Biochemist: The target is small ribosomal subunit protein bS16c, with the sequence MVKLRLKRCGRKQRAVYRIVAIDVRSRREGRDLQKVGFYDPIKSQTYLNVPAILDFLEKGAQPTETVYDILKRAEVFKEFRLNQTKFN

The starting nanobody, numbered sequentially along its chain, is QVQLVESGGGLVQAGGSLRLSCAASGSSLILLNGGWYRQAPGKQREVVATSYLRGPPEYADSVKGRFTISRDNDKNTVDLQMNNLKPEDTADYYCRAILRDSRGNYYIYWGQGTQVTVSS

Predicted starting complex, target first:
């Protein structure tokens, strides 16, 4: 099972977060498949690789609640809805 | 590297008007969505207006008919014309932009905010 989740990075008290696709059921659980974005709460900046995110979602990846909220606020699910129709 | 620069806030009498401006300084990115949000003391930040790349803008019910959002894609600016201002419009106003590069990556930025105070 692949999840899209935040992975805390950087120094203590200056954390930034990577948004990663991760296989949680492999023998090496927690192995990152791909970085698909980042979130810097200090600078209030978010970066999303939307083509990669949509590709993972179409393959059944499950976003965590926090990642889902990030994607919803960036309106990524509106594009996913359109592309999902074409691929179904 | 990209900064959103808000301007146009201030003190105004009830019934007056202000124009807020937001520019994505130093950016060659394409503005997808631009929006204005506000936060009054002790309240959660709420959306005021959103300008989409395609389709009509959307407004909070409390500002419909009084506020108009507009965009300039050549300058990557998003402006909010606020007319018939009321004391309950008093808040910190924040610009939010979703920008896209040529590879399809999205960048979401927030401005630092500009204060609007409407006196009775």
């Amino acid at each position: 099972m692949v999840k899209l989740r935040l992975k805390r990075c950087g120094r203590k008290q200056r954390a930034v977060y990577r948004i990663v696709a991760i296989d949680v059921r492999s023998r090496r659980e927690g192995r990152d498949l791909q970085k698909v974005g980042f979130y810097d709460p200090i600078k209030s900046q978010t970066y999303l690789n939307v083509p990669a995110i949509l590709d993972f979602l179409e393959k059944g990846a499950q976003p965590t609640e926090t990642v889902y909220d990030i994607l919803k606020r960036a309106e990524v699910f509106k594009e996913f809805r359109l592309n999902q129709t074409k691929f179904n | 590297q990209v900064q959103l620069v808000e301007s146009g806030g201030g003190l105004v009498q009830a019934g007056g008007s202000l124009r807020l401006s937001c520019a994505a300084s130093g950016s060659s990115l394409i503005l997808l969505n631009g929006g204005w949000y506000r936060q009054a003391p002790g309240k959660q930040r709420e959306v005021v207006a959103t300008s989409y790349l395609r389709g009509p803008p959307e407004y909070a019910d409390s500002v419909k008919g009084r506020f108009t959002i507009s965009r300039d894609n050549d300058k990557n600016t998003v402006d909010l014309q606020m007319n018939n201002l009321k004391p309950e419009d008093t808040a910190d106003y924040y610009c939010r932009a979703i920008l896209r590069d040529s590879r399809g990556n999205y960048y979401i930025y927030w401005g630092q905010g500009t204060q609007v105070t409407v006196s009775s």

Structural biologist: Every structure and binding outcome here comes from prediction, and none has been measured.

Biochemist: The first design has methionine in place of Tyr109 in the binder's CDR3. What happens?

Structural biologist: The tyrosine rests against the target's Gln45. With methionine, computed binding goes down, and no reliable pose emerges. In this sequence, the ring may help steady the loop.

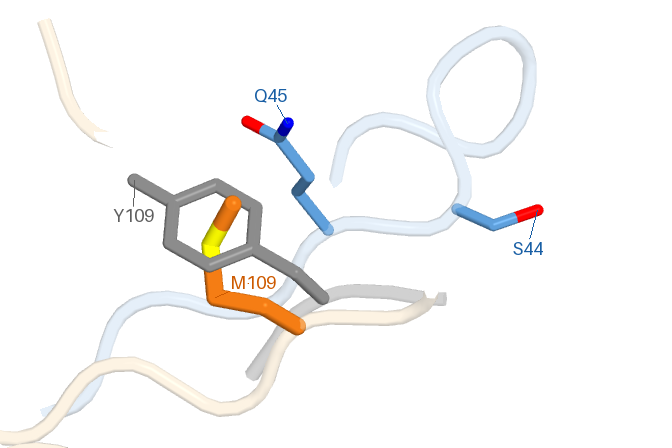
Methionine in place of Tyr109 near target Ser44 and Gln45, with the old side chain gray, the new one orange and target residues blue. These views use one predicted model apiece and draw its polar contacts as dashes; the text follows the consensus of the predictions, so the two can differ.

Biochemist: What about glycine in place of Asn33, in CDR1?

Structural biologist: Asn33 hydrogen-bonds to the target's Glu75. The design ranks lower and cannot be placed with confidence. Glycine has no side chain to make that bond, which may account for it.

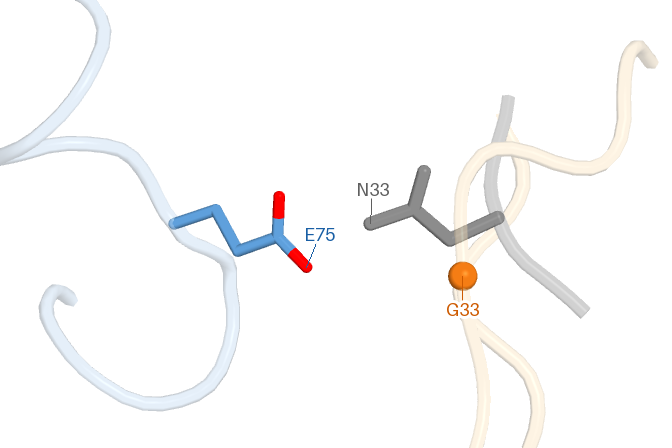
Glycine in place of Asn33, with target Glu75.

Biochemist: And valine in place of the binder's Tyr109?

Structural biologist: This again replaces the ring lying against target Gln45. Predicted binding is weaker, and the pose is uncertain. Short, branched valine may not reach as far as tyrosine.

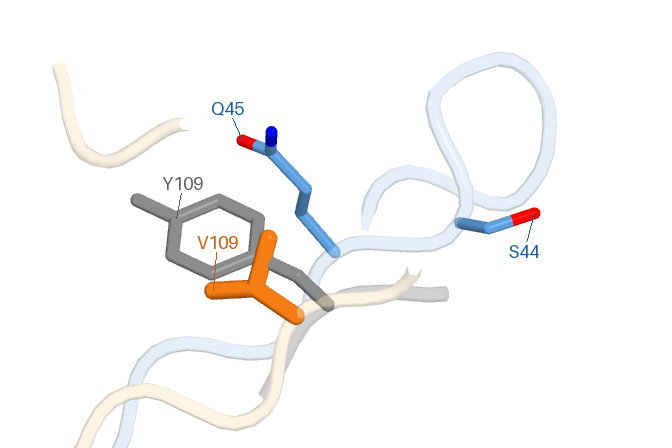
Valine in place of Tyr109, with target Ser44 and Gln45.

Biochemist: How does threonine in place of Tyr106, in CDR3, fare?

Structural biologist: Tyr106 pairs its backbone with target Leu48, packs against Val50 and hydrogen-bonds to Glu79. The calculation disfavors the substitution and settles on no clear pose. Threonine keeps a hydroxyl, but is probably too short to reach Glu79.

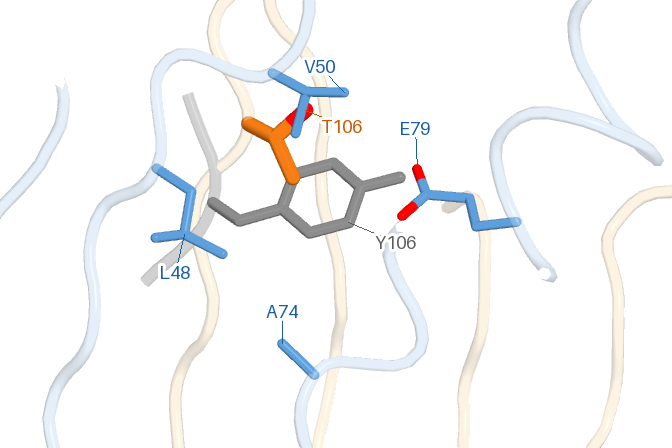
Threonine in place of Tyr106, with target Leu48, Val50, Ala74 and Glu79.

Biochemist: Next door, what does arginine in place of Asn105 do?

Structural biologist: The asparagine both packs against target Tyr47 and hydrogen-bonds to it. Arginine is expected to hurt. Its placement is unreliable, but a long, charged side chain may fit poorly where a compact amide sits.

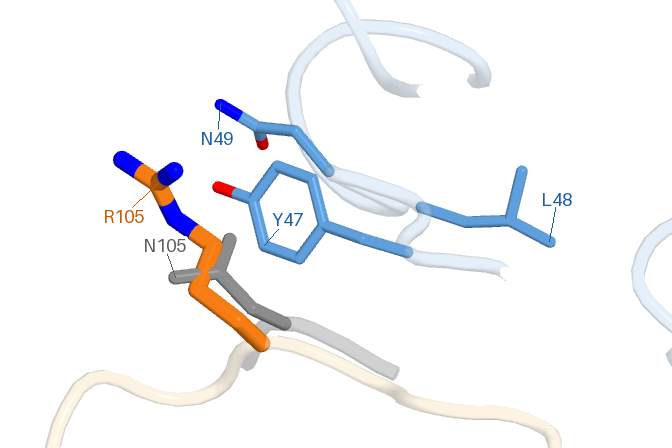
Arginine in place of Asn105, laid onto the earlier design's pose, with target Tyr47, Leu48 and Asn49.

Biochemist: Suppose the binder has glutamate in place of Asn33.

Structural biologist: The hydrogen bond to target Glu75 is at stake again. Computed binding goes down, with no dependable pose. Like glycine, glutamate lacks the amide donor, and it would also bring one negative charge toward another.

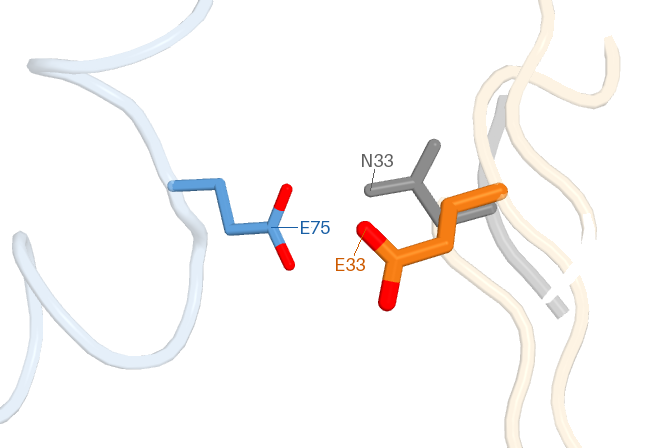
Glutamate in place of Asn33, with target Glu75.

Biochemist: What about phenylalanine in place of Ile98, in CDR3?

Structural biologist: Ile98 sits against Ala74 on a target helix. This design ranks lower, and its binding mode is unresolved. Both side chains are hydrophobic, so the ring's size or shape may be the difficulty.

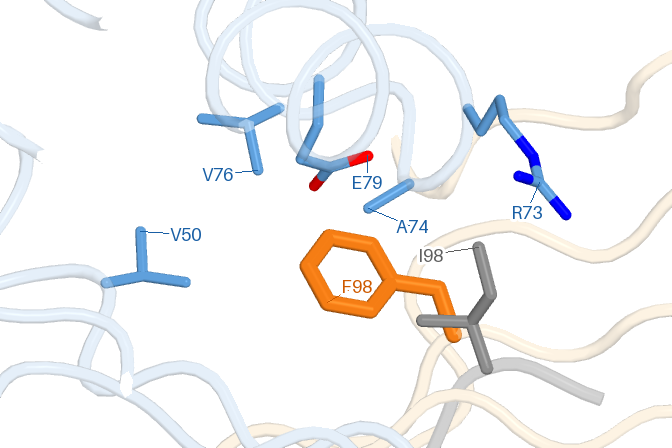
Phenylalanine in place of Ile98, with target Val50, Arg73, Ala74, Val76 and Glu79.

Biochemist: And arginine in place of the binder's Tyr106?

Structural biologist: That tyrosine contacts target Leu48, Val50 and Glu79. Predicted binding is stronger, and this becomes the parent sequence. Arginine keeps the backbone pairing with Leu48 and the packing on Val50, forms a salt bridge with Glu79, and hydrogen-bonds to the backbone of Ala74 and Glu75. It seems to supply the reach threonine lacks, plus a charge that suits this acidic patch.

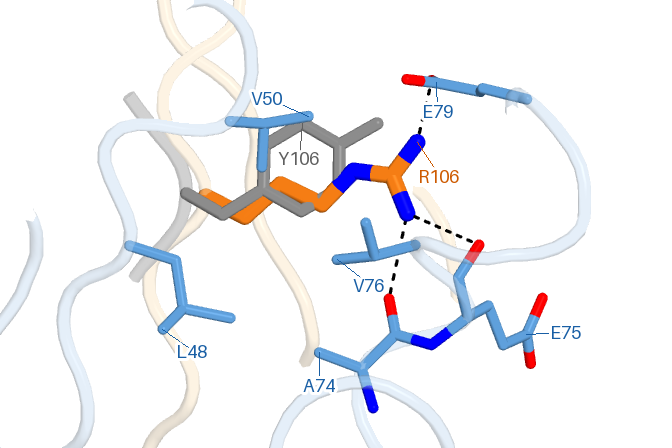
Arginine in place of Tyr106, with target Leu48, Val50, Ala74, Glu75, Val76 and Glu79.

Biochemist: On that parent sequence, what does glutamate in place of Ile98 do?

Structural biologist: It replaces the binder's hydrophobic contact with target Ala74. Computed binding goes down sharply, and no trustworthy pose remains. A carboxylate probably suits neither Ala74 nor the neighboring Glu75. Taken with phenylalanine, this suggests the site prefers a moderately sized aliphatic group.

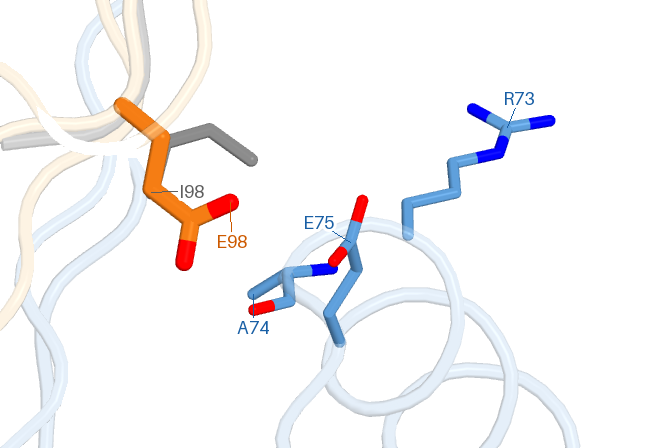
Glutamate in place of Ile98, laid onto the earlier design's pose, with target Arg73, Ala74 and Glu75.

Biochemist: How about asparagine in place of Ile108, also in CDR3?

Structural biologist: Ile108 pairs its backbone with target Thr46 and nestles against Thr46, Leu48 and Ala74. The design ranks far lower, without a credible pose. Asparagine could in principle keep the backbone bond, so the likelier cost is a polar amide in a largely nonpolar spot.

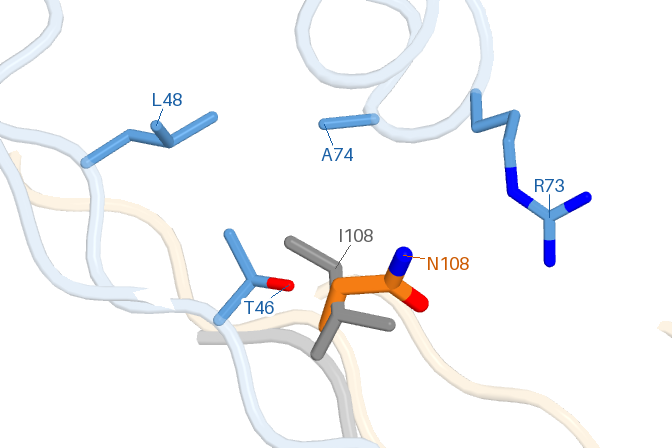
Asparagine in place of Ile108, with target Thr46, Leu48, Arg73 and Ala74.

Biochemist: What happens with tryptophan in place of the binder's Tyr107?

Structural biologist: The tyrosine lies against target Tyr47. The calculation favors tryptophan, which joins Arg106 in the parent sequence. The larger ring touches Phe38 as well as Tyr47, and probably covers this aromatic surface more fully. Nearby, binder Asn105 gains a hydrogen bond to the Val50 backbone, and Arg106 packs against Leu48.

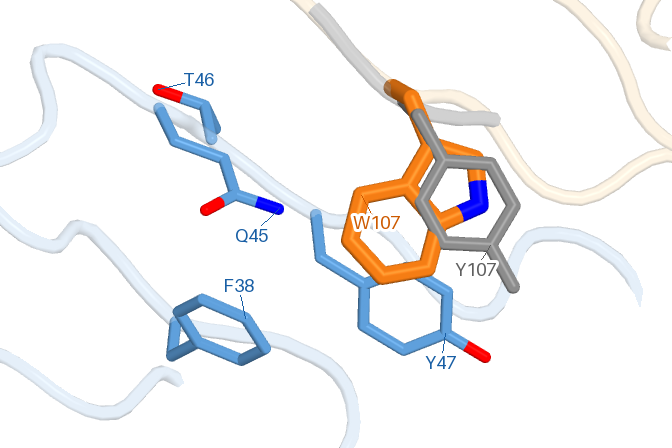
Tryptophan in place of Tyr107, with target Phe38, Gln45, Thr46 and Tyr47.

Biochemist: And histidine in place of Gly104, in CDR3?

Structural biologist: The glycine only grazes target Val50 and Pro51. Predicted binding is about the same, so the parent sequence keeps glycine. Histidine makes just as little contact, suggesting a peripheral position. Binder Ile108 picks up packing on Leu48, while Asn105 loses its bond to Val50.

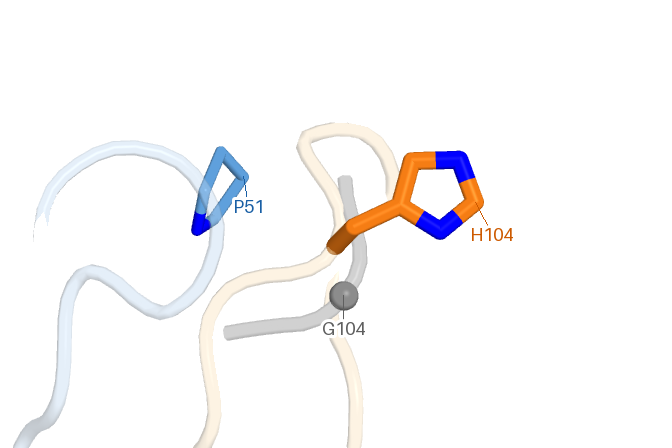
Histidine in place of Gly104, with target Pro51.

Biochemist: With Arg106 and Trp107 present, what about arginine in place of Asn105?

Structural biologist: The binder's asparagine now packs on target Tyr47 and Asn49, and hydrogen-bonds to Tyr47 and the Val50 backbone. The substitution is expected to hurt badly, and the pose is again uncertain. Arginine is probably too long to reproduce those close contacts.

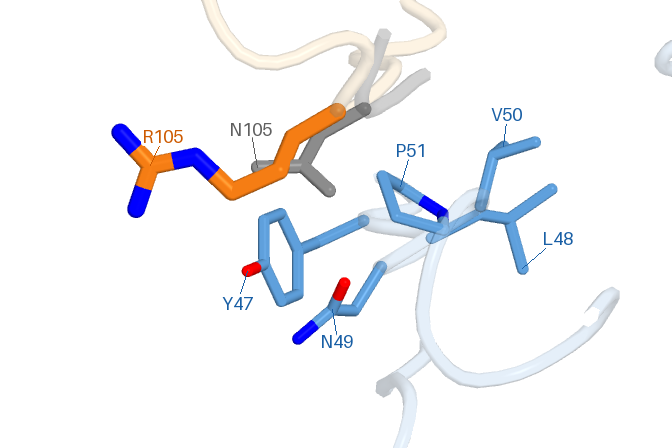
Arginine in place of Asn105, with target Tyr47, Leu48, Asn49, Val50 and Pro51.

Biochemist: And proline in place of Asn105?

Structural biologist: The same contacts with target Tyr47, Asn49 and Val50 are involved. Predicted binding is much weaker, with no convincing pose. Proline donates no hydrogen bonds and restricts the backbone beside the segment that pairs with the target. Both replacements point to a preference for a small polar side chain.

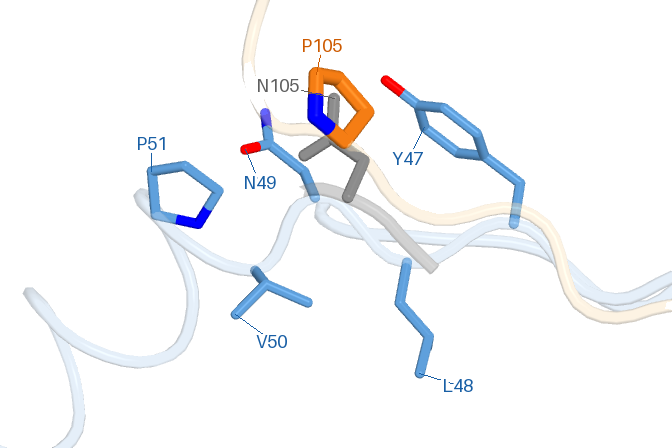
Proline in place of Asn105, with target Tyr47, Leu48, Asn49, Val50 and Pro51.

Biochemist: What does methionine in place of Tyr109 do on the current parent sequence?

Structural biologist: The binder's tyrosine still rests on target Gln45. This time computed binding goes up, and methionine is carried forward. It too packs on Gln45. Elsewhere, binder Asp101 gains a hydrogen bond to Tyr47, and Asn105 and Ile108 gain packing on Leu48, while Asn105 loses its Val50 bond and Arg106 its Leu48 packing. The contacts don't clearly explain the reversal. Perhaps Arg106 and Trp107 anchor the loop well enough that it can benefit from a flexible side chain.

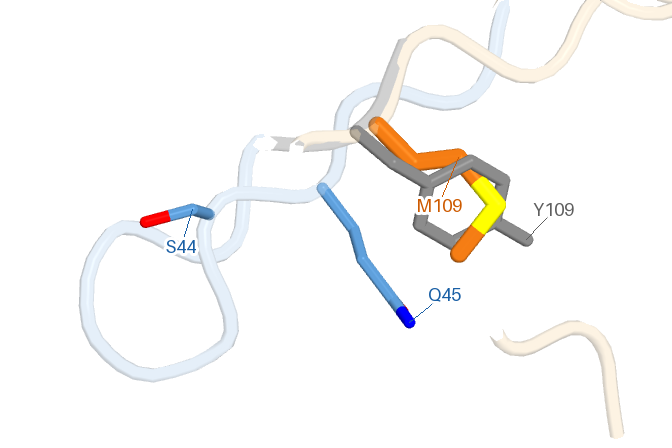
Methionine in place of Tyr109, with target Ser44 and Gln45.

Biochemist: Now suppose the binder has tyrosine in place of Arg106, as it does at the start.

Structural biologist: The arginine pairs with the backbone of target Leu48, packs on Val50, hydrogen-bonds to the Ala74 backbone and makes a salt bridge with Glu79. The calculation strongly disfavors the reversion and finds no secure pose. Even with Trp107 and Met109, the interface appears to depend on that long, positive side chain.

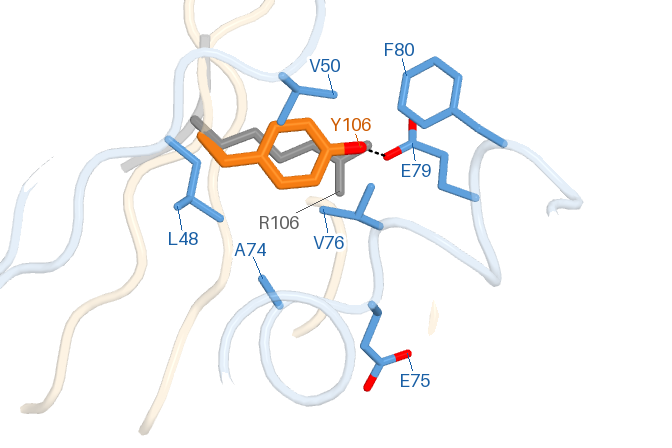
Tyrosine in place of Arg106, with target Leu48, Val50, Ala74, Glu75, Val76, Glu79 and Phe80.

Biochemist: What about arginine in place of Tyr52, in CDR2?

Structural biologist: The tyrosine only brushes target Glu75. The design ranks higher and becomes the parent sequence. Arginine forms a salt bridge with Glu75, which apparently outweighs any repulsion from the target's nearby Lys78.

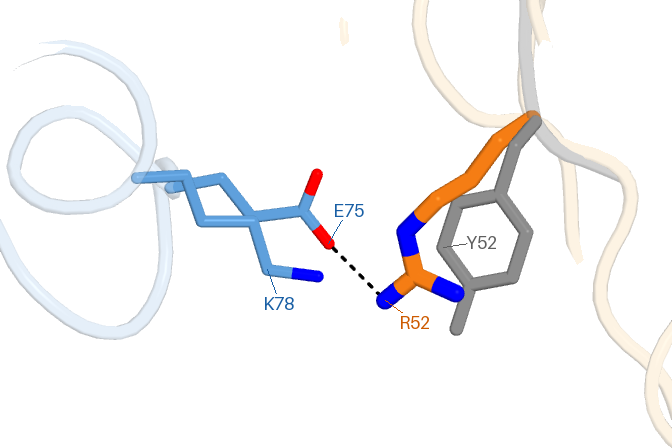
Arginine in place of Tyr52, with target Glu75 and Lys78.

Biochemist: Which design is best overall?

Structural biologist: That last one, combining Arg52, Arg106, Trp107 and Met109. It ranks far higher than the start, and its interface is predicted with confidence. Its sequence is QVQLVESGGGLVQAGGSLRLSCAASGSSLILLNGGWYRQAPGKQREVVATSRLRGPPEYADSVKGRFTISRDNDKNTVDLQMNNLKPEDTADYYCRAILRDSRGNRWIMWGQGTQVTVSS

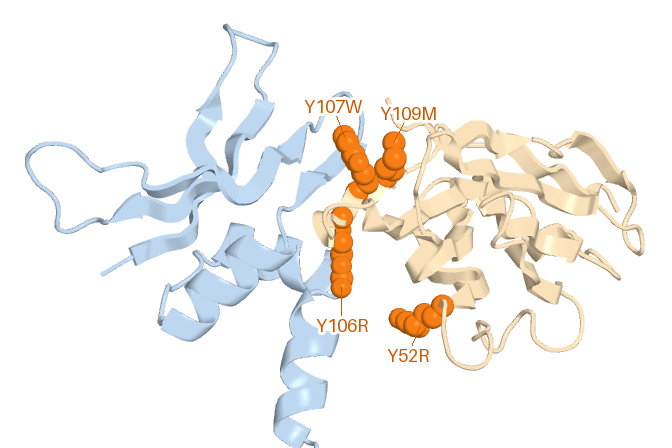
The whole final complex, with the target pale blue, the binder pale orange and side chains that differ from the start as orange spheres.

Biochemist: So what does this target want from a binder?

Structural biologist: The predictions favor a CDR3 that runs along the target's strand, with binder Arg106, Ile108 and the framework's Trp110 pairing their backbones with Leu48, Thr46 and Ser44. On that scaffold, they favor a large aromatic at 107 over target Phe38 and Tyr47, isoleucine at 98 and 108 against Ala74, and a compact amide at 105 beside Tyr47.

For the target's acidic residues, they favor arginine at binder position 106 toward Glu79, and arginine at 52 plus asparagine at 33 toward Glu75. Position 104 seems to matter little, while methionine at 109 is favored only in the sequence already carrying Arg106 and Trp107.

The calculations argue against negative charge at 33 or 98, glycine at 33, a bulky ring at 98, a polar amide at 108, arginine or proline at 105, and giving up the reach and charge of Arg106.